The surface we're looking at is largely helical, with arginines and glutamines set among nonpolar side chains. It belongs to a bacterial antitoxin VbhA domain-containing protein, and the binder covering it is a nanobody of 121 residues.

Here is the target: MNDIDARLSPDEVAQARERRLVAMHLQEIEGNPLDADDIAMFEMFEREGWSHERCRAHIMERAAIAKSARAAE

And here is the starting nanobody: EVQLVESGGGVVQPGGSLRLSCAASGFTISDYSMSWVRQAPGKGPEWVSSILLVGGAKLYADSVKGRFTISRDNSKNTLYLQMNSLRPEDTALYYCARDAGPYFSGDYDYSSQGTLVTVSS

Modelled complex:
Amino acid sequence: MNDIDARLSPDEVAQARERRLVAMHLQEIEGNPLDADDIAMFEMFEREGWSHERCRAHIMERAAIAKSARAAE
Amino acid sequence: EVQLVESGGGVVQPGGSLRLSCAASGFTISDYSMSWVRQAPGKGPEWVSSILLVGGAKLYADSVKGRFTISRDNSKNTLYLQMNSLRPEDTALYYCARDAGPYFSGDYDYSSQGTLVTVSS
């Protein structure tokens, strides 16, 4: 069952944020930090408490739009 | 039904190489962050490497940086771990796991059963 409309609990949001900050640090060490648009997106997910499924769907849609925009250049 | 089936383990001498494969079914591998985890005898699980949903970023534990390479082949729906310059301390059960989160949550909702990698002379 895909629960795209469910929201994370405050504890789940706090954990997601903590894990995101760790992964961002690891990416920075590798020389490939998240850009500002990515950070803003994750902050919105955490502010709104979106489910994991909804967050993944948003990321995939954003990537598809960006790919189409690059192809049109 | 979601399944992850790994292969490629075995016995290798120090300095050797192995390539692990993890074939996914029931979902599209590029829709998730994917991880390799290992568990050495008598120890708890140790995160090894991840390939992330956002931008396909690759992350490595300090203990394997420069020696291991994670990759995926979306046309085969398969995750890989290329392990070079293997050391006895790399001996462990290796398994792949699907991250439930949109990035790097470490909360795995599915994992493979594991394949044994033994590095000994």
């Amino acid at each position: 069952m895909n629960d795209i409309d469910a929201r994370l609990s405050p504890d789940e949001v706090a954990q997601a944020r903590e894990r995101r900050l760790v992964a961002m640090h690891l990416q920075e060490i590798e020389g490939n930090p998240l850009d500002a648009d990515d950070i803003a997106m994750f902050e919105m997910f955490e502010r709104e408490g979106w489910s994991h499924e909804r967050c993944r769907a948003h990321i995939m849609e954003r990537a598809a739009i960006a790919k189409s925009a690059r192809a049109a250049e | 039904e979601v399944q992850l089936v790994e292969s490629g383990g075995g016995v290798v001498q120090p300095g050797g190489s192995l390539r692990l494969s993890c074939a996914a079914s029931g979902f599209t591998i590029s829709d998730y962050s994917m991880s390799w985890v290992r568990q050495a005898p008598g120890k708890g699980p140790e995160w090894v490497s991840s390939i992330l949903l956002v931008g396909g970023a690759k992350l490595y534990a300090d203990s394997v940086k420069g020696r291991f390479t994670i990759s995926r082949d979306n046309s085969k729906n398969t995750l890989y771990l290329q392990m070079n310059s293997l050391r006895p301390e790399d001996t462990a059960l290796y398994y792949c796991a699907r991250d439930a989160g949109p990035y790097f949550s470490g909360d795995y909702d599915y994992s493979s059963q594991g394949t044994l990698v033994t590095v000994s002379s």

Every structure and every shift in binding described here is computed, not measured. Numbering runs sequentially along each chain, with no antibody scheme. Each step alters the best design so far, the current lead, beginning with the starting nanobody.

We begin with leucine in place of Asp31, threonine in place of Leu59 and glycine in place of Tyr103. On the target, Asp31 touches Met60, and Leu59 touches Ala23, Leu26 and Gln27. Tyr103 nestles among the target's Arg20, Ala23, Met24, Leu34 and Phe42 and hydrogen-bonds to Gln27. Under these changes, the interface is predicted to become weaker. The variant can't be placed reliably. Losing so well connected a tyrosine is the natural suspect, though it didn't change alone.

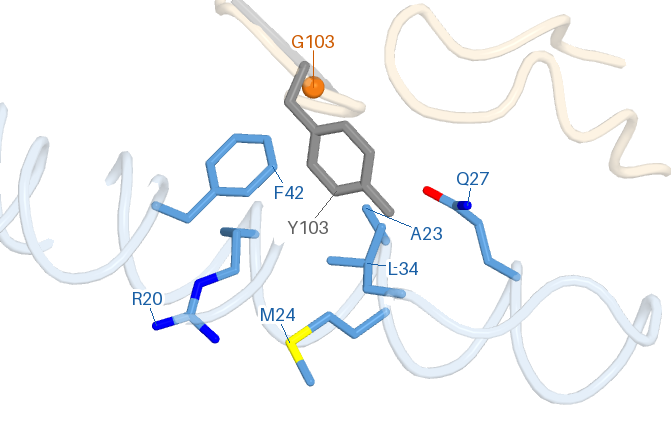
Glycine in place of Tyr103, near the target's Gln27, Leu34 and Phe42, with the old side chain gray, the new residue orange and target residues blue. These views use one predicted model apiece and draw its polar contacts as dashes; the text goes by what most predictions agree on, which may be fewer bonds.

Next come glutamine in place of Gly101 and tryptophan in place of Asp107. The glycine just grazes the target's His52 and Arg56, and the aspartate its Arg19. For this variant, we'd expect binding to be much weaker than the current lead's. No dependable pose emerges, so crowding by the larger side chains is only a guess.

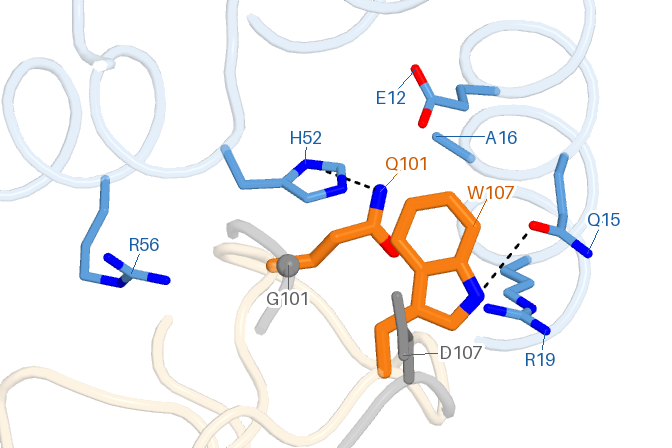
Glutamine in place of Gly101 and tryptophan in place of Asp107, with the target's Arg19, His52 and Arg56.

Now take asparagine in place of both Asp31, which rests on the target's Met60, and Ala100, whose backbone hydrogen-bonds to the target's Arg56. Of the two, lead and variant, neither is predicted to be the better binder. Both contacts survive, and Asn100 adds a hydrogen bond to that arginine, perhaps merely replacing one with water. We keep the lead.

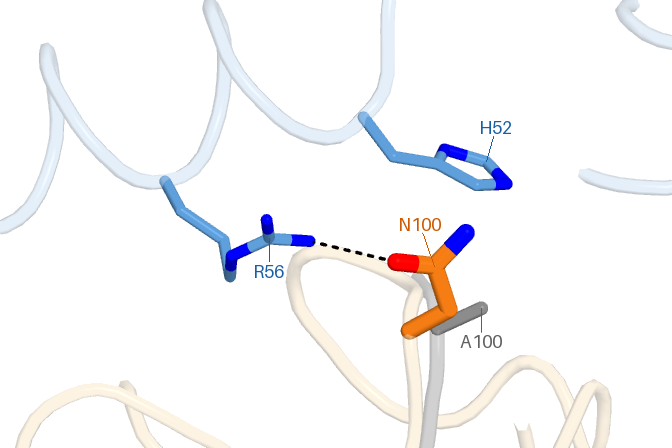
Asparagine in place of Ala100, with the target's His52 and Arg56.

The next step puts glutamate in place of Tyr32, which lies against the target's Arg56, and valine in place of Phe104, which lies against its Ala23. The pair weakens predicted binding. The variant's position is uncertain, and we can't tell which lost aromatic ring matters.

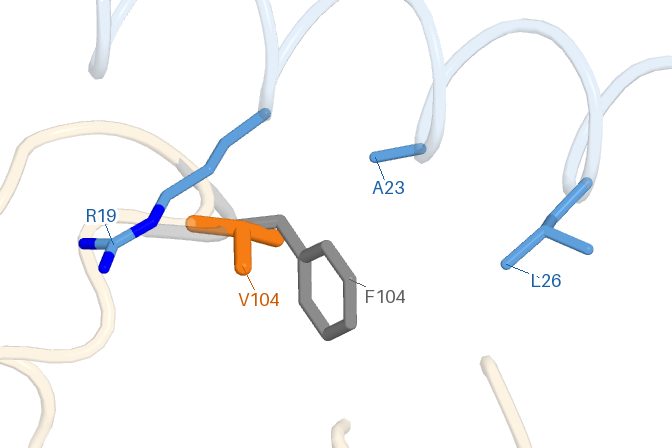
Valine in place of Phe104, with the target's Arg19, Ala23 and Leu26.

Consider methionine in place of Asp31, beside the target's Met60, and glutamate in place of Pro102, which touches the target's Phe42, His52 and Cys55. Should the binder carry these, its affinity is expected to hold steady. Met31 keeps the old contact, while Glu102 hydrogen-bonds to the target's His52 and extends to Phe45, Arg56 and Ile59. The cost of putting a charge among nonpolar groups may cancel those gains. The lead stands.

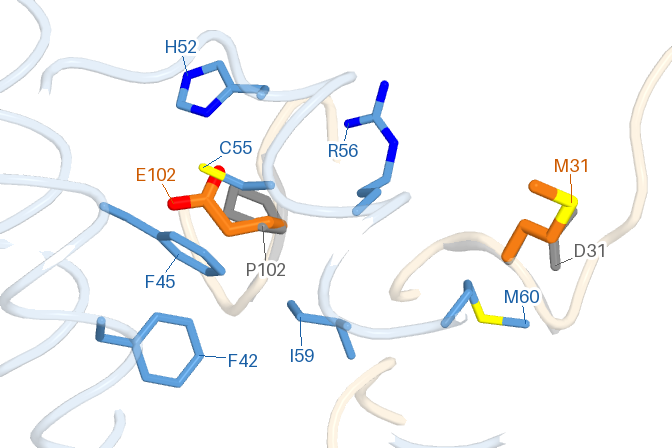
Glutamate in place of Pro102 and methionine in place of Asp31, with the target's Phe42, His52 and Met60.

Then we have tyrosine in place of Asp31, methionine in place of Tyr103 and glutamine in place of Phe104. On the target, the old residues meet Met60, the patch around Gln27 and Phe42, and Ala23, respectively. The modeling suggests that this combination loosens binding. There is no trustworthy pose to inspect, though replacing Tyr103 is again a plausible cause.

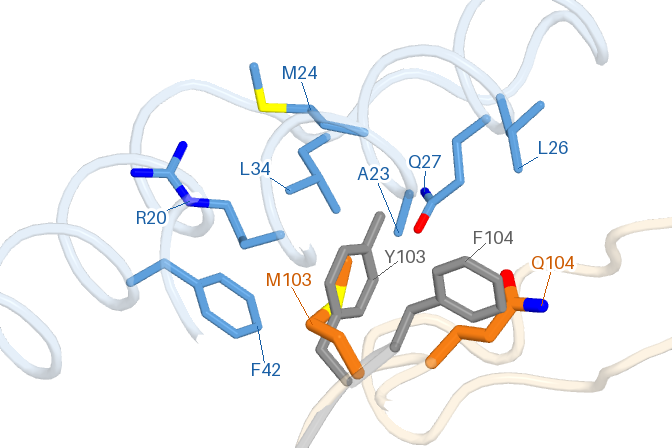
Methionine in place of Tyr103 and glutamine in place of Phe104, with the target's Ala23, Gln27 and Phe42.

We turn to isoleucine in place of Val54, which touches the target's Phe42 and Ile59, with glutamine in place of Phe104, over the target's Ala23. With these changes, the interface is predicted to become stronger, and the variant becomes the current lead. Both new residues keep the old contacts, and Ile54 also reaches the target's Asp38. Its extra carbon may fill this largely nonpolar spot better, but the step doesn't separate the changes.

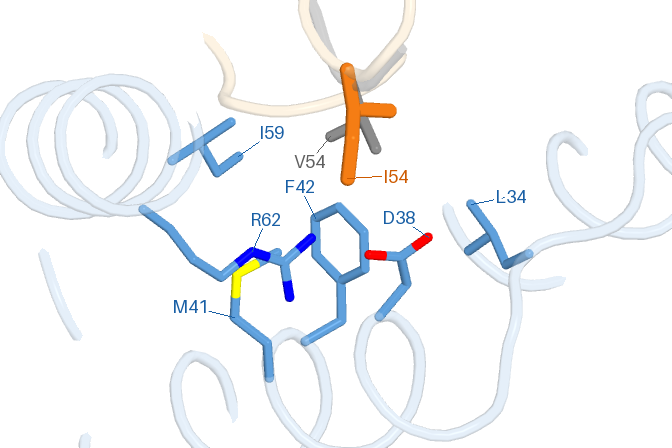
Isoleucine in place of Val54, with the target's Asp38, Phe42 and Ile59.

On that design, we try phenylalanine back in place of Gln104, leucine in place of Ser105 and tyrosine in place of Asp107. Gln104 touches the target's Ala23, Ser105 makes a backbone hydrogen bond to its Arg19, and Asp107 brushes its Arg19 and His52. Here we'd expect binding to be much stronger than the current lead's, and all three changes go forward.

Phe104 lies across the target's Arg19, Ala23 and Leu26, with a backbone hydrogen bond to the arginine. Leu105 retains the serine's bond and adds contact with the target's Ala16 and His52, while Tyr107 finds no lasting partner. Some contacts elsewhere lapse, but broader nonpolar packing by binder residues 104 and 105 probably outweighs them.

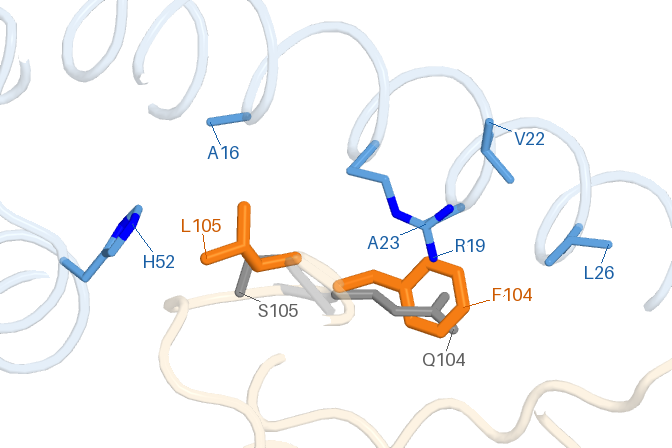
Phenylalanine in place of Gln104 and leucine in place of Ser105, with the target's Arg19, Ala23 and His52.

What about tryptophan in place of Tyr103, on its own? The tyrosine still sits among the target's Arg20, Ala23, Leu34 and Phe42, hydrogen-bonded to Gln27. Of the two designs, the better predicted binder is the current lead, by a wide margin. The variant has no reliable placement. Tryptophan is bulkier and lacks the hydroxyl, so the site likely asks for tyrosine's particular shape and chemistry, which also fits the glycine and methionine variants.

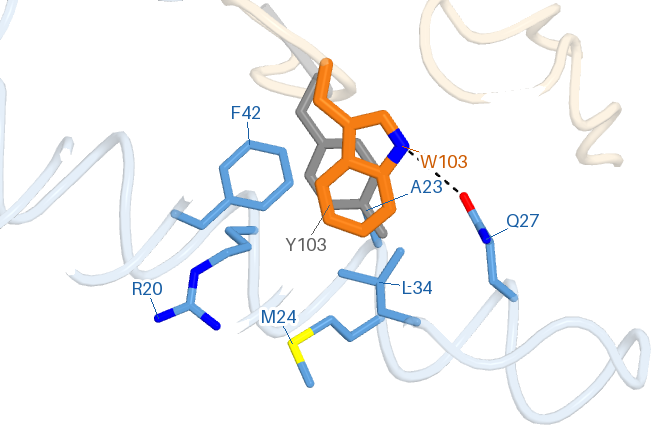
Tryptophan in place of Tyr103, with the target's Gln27, Leu34 and Phe42.

Next is isoleucine in place of the binder's Leu59, which touches the target's Ala23, Leu26 and Gln27, and glutamate in place of Tyr107, which has no stable contact. Together they improve predicted binding, and both join the lead. The isoleucine keeps the same neighbors, while Glu107 hydrogen-bonds to the target's Gln15. Elsewhere, the binder's Asp31 and Tyr32 take over from Ala100 in bonding to the target's Arg56, and the binder's Tyr60 meets the target's Glu30. The glutamate's bond is an appealing explanation, though either change could be responsible.

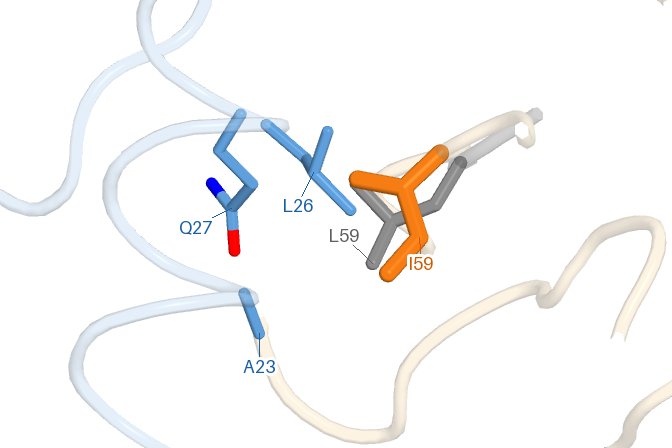
Isoleucine in place of the binder's Leu59, with the target's Ala23, Leu26 and Gln27.

Now put glutamate in place of Asp31, which touches the target's Met60 and has a backbone hydrogen bond to its Arg56. Should the binder carry this, its computed affinity stays about level, so the lead is unchanged. Glu31 keeps the methionine contact and loses the bond, which suggests that the bond contributes little.

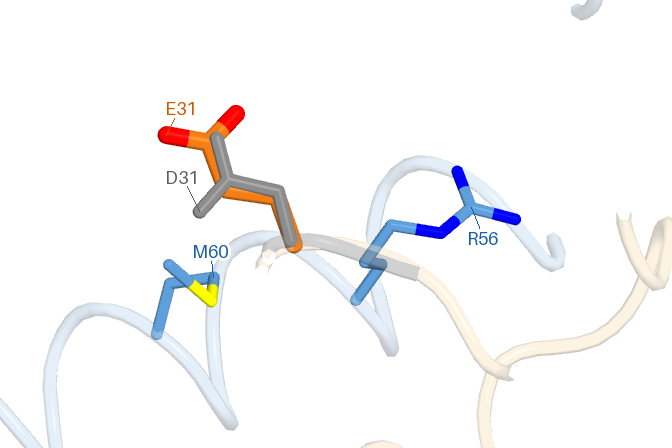
Glutamate in place of Asp31, with the target's Arg56 and Met60.

The following step gives the binder valine in place of Ile54, leucine in place of Ile59 and aspartate in place of Glu107. On the target, the first isoleucine touches Phe42 and Ile59, the second touches Ala23, Leu26 and Gln27, and the glutamate bonds to Gln15. The modeled complex suggests that these changes loosen binding. Valine and leucine keep the same partners, but Asp107 loses the bond, plausibly because it is too short. The bonds from the binder's Asp31 and Tyr32 to the target's Arg56 also go, so the cause may be shared.

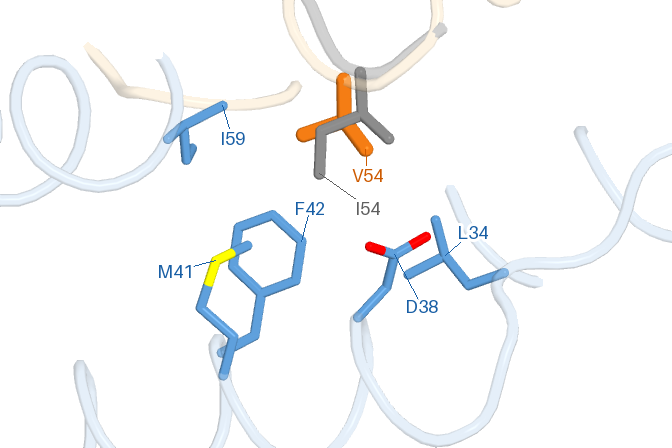
Valine in place of Ile54, with the target's Phe42 and Ile59.

Another step combines valine in place of Ile54, proline in place of Lys58 and serine in place of Leu105. Ile54 sits on the target's Phe42 and Ile59, and Lys58 skims its Glu30. Leu105 contacts the target's Gln15, Ala16 and His52, with a backbone bond to Arg19. Under these changes, the predicted interface becomes much weaker. Val54 keeps its partners and adds the target's Asp38, Pro58 makes no lasting contact, and Ser105 retains only the backbone bond. Glu107 loses its bond too. The missing leucine packing probably hurts, and proline may also strain the binder's backbone.

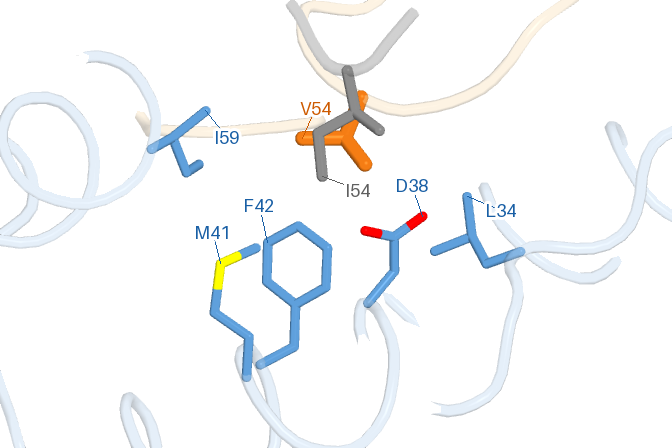
Valine in place of Ile54, with the target's Asp38, Phe42 and Ile59.

Then comes leucine alone in place of Ile54, which lies against the target's Phe42 and Ile59. For this variant, we'd expect stronger binding than the current lead's, and it takes over. Leu54 touches the target's Asp38 and Phe42. Meanwhile, the binder's Leu53 reaches the target's Met60, and Phe104 gains the target's Val22 and a backbone bond to Arg19. Leucine and isoleucine are the same size, so the likely difference is where they branch. Touching Asp38 is unlikely to be the whole story, since valine just did that too.

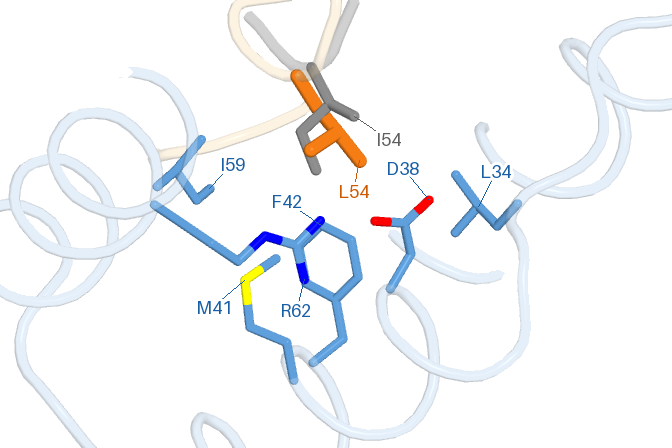
Leucine in place of Ile54, with the target's Asp38, Met41 and Phe42.

Now consider glycine in place of Leu105, which presses on the target's Gln15 and His52 and makes a backbone bond to Arg19. This greatly weakens predicted binding. Gly105 hardly reaches that arginine, and neighboring Phe104 loses its hold on it as well. Leucine seems both to supply packing and to steady the loop, consistent with the serine variant.

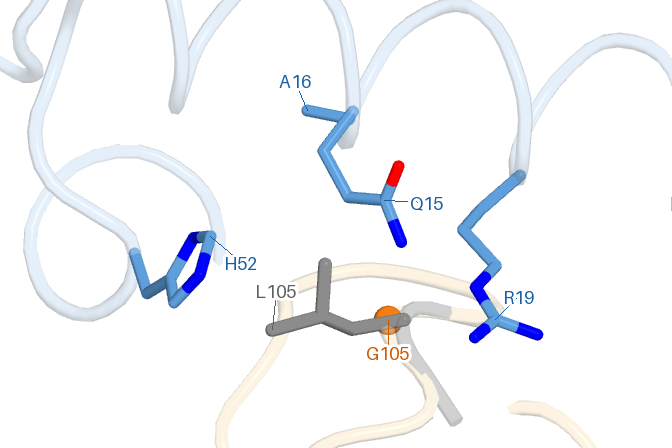
Glycine in place of Leu105, with the target's Gln15, Arg19 and His52.

We move to methionine in place of Gly101 and alanine in place of Gly106. These glycines lightly touch the target's His52 and Arg19, respectively. Between this variant and the current lead, the predictions strongly favor the lead. Met101 gains contact with the target's Ala16 and His52, Ala106 has no steady partner, and Phe104 loses the target's Val22 and its bond to Arg19. As with the earlier glutamine, added side chains may distort a loop that relies on glycine, though neither position was changed alone.

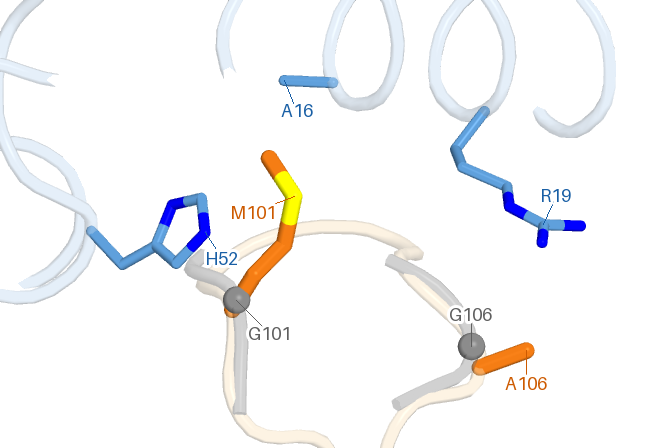
Methionine in place of Gly101 and alanine in place of Gly106, with the target's Ala16, Arg19 and His52.

The best design overall therefore carries leucine in place of Val54, isoleucine in place of Leu59, leucine in place of Ser105 and glutamate in place of Asp107. It is predicted to bind far better than the starting nanobody, and its interface is modeled with confidence.

Here is its sequence: EVQLVESGGGVVQPGGSLRLSCAASGFTISDYSMSWVRQAPGKGPEWVSSILLLGGAKIYADSVKGRFTISRDNSKNTLYLQMNSLRPEDTALYYCARDAGPYFLGEYDYSSQGTLVTVSS

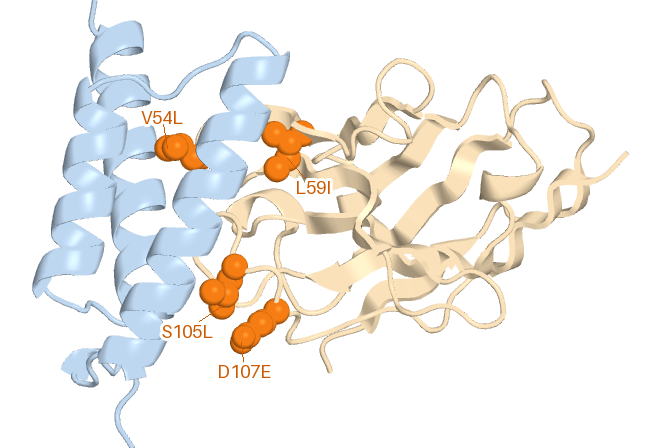
The whole final complex, with the target pale blue, the binder pale orange and the side chains that differ from the start as orange spheres.

So what does this target want from a binder? The predictions favor a loop with Tyr103 lodged against the target's Leu34 and Phe42 and bonded to Gln27, and Leu105 covering the target's Gln15 and His52. Single changes support both. Between them, Phe104 lies along the target's Arg19, Val22 and Ala23, although glutamine also served there in one lead. The predictions also favor leucine at binder position 54, against the target's Phe42, and, as a pair, isoleucine at binder position 59 and a glutamate at 107 long enough to reach the target's Gln15.

Binder position 31 looks tolerant, and extra polar contacts from positions 100 and 102 bring no predicted gain in the combinations tried. What the predictions argue against is replacing Tyr103, shrinking Leu105 and, less certainly, putting a large side chain in place of Gly101.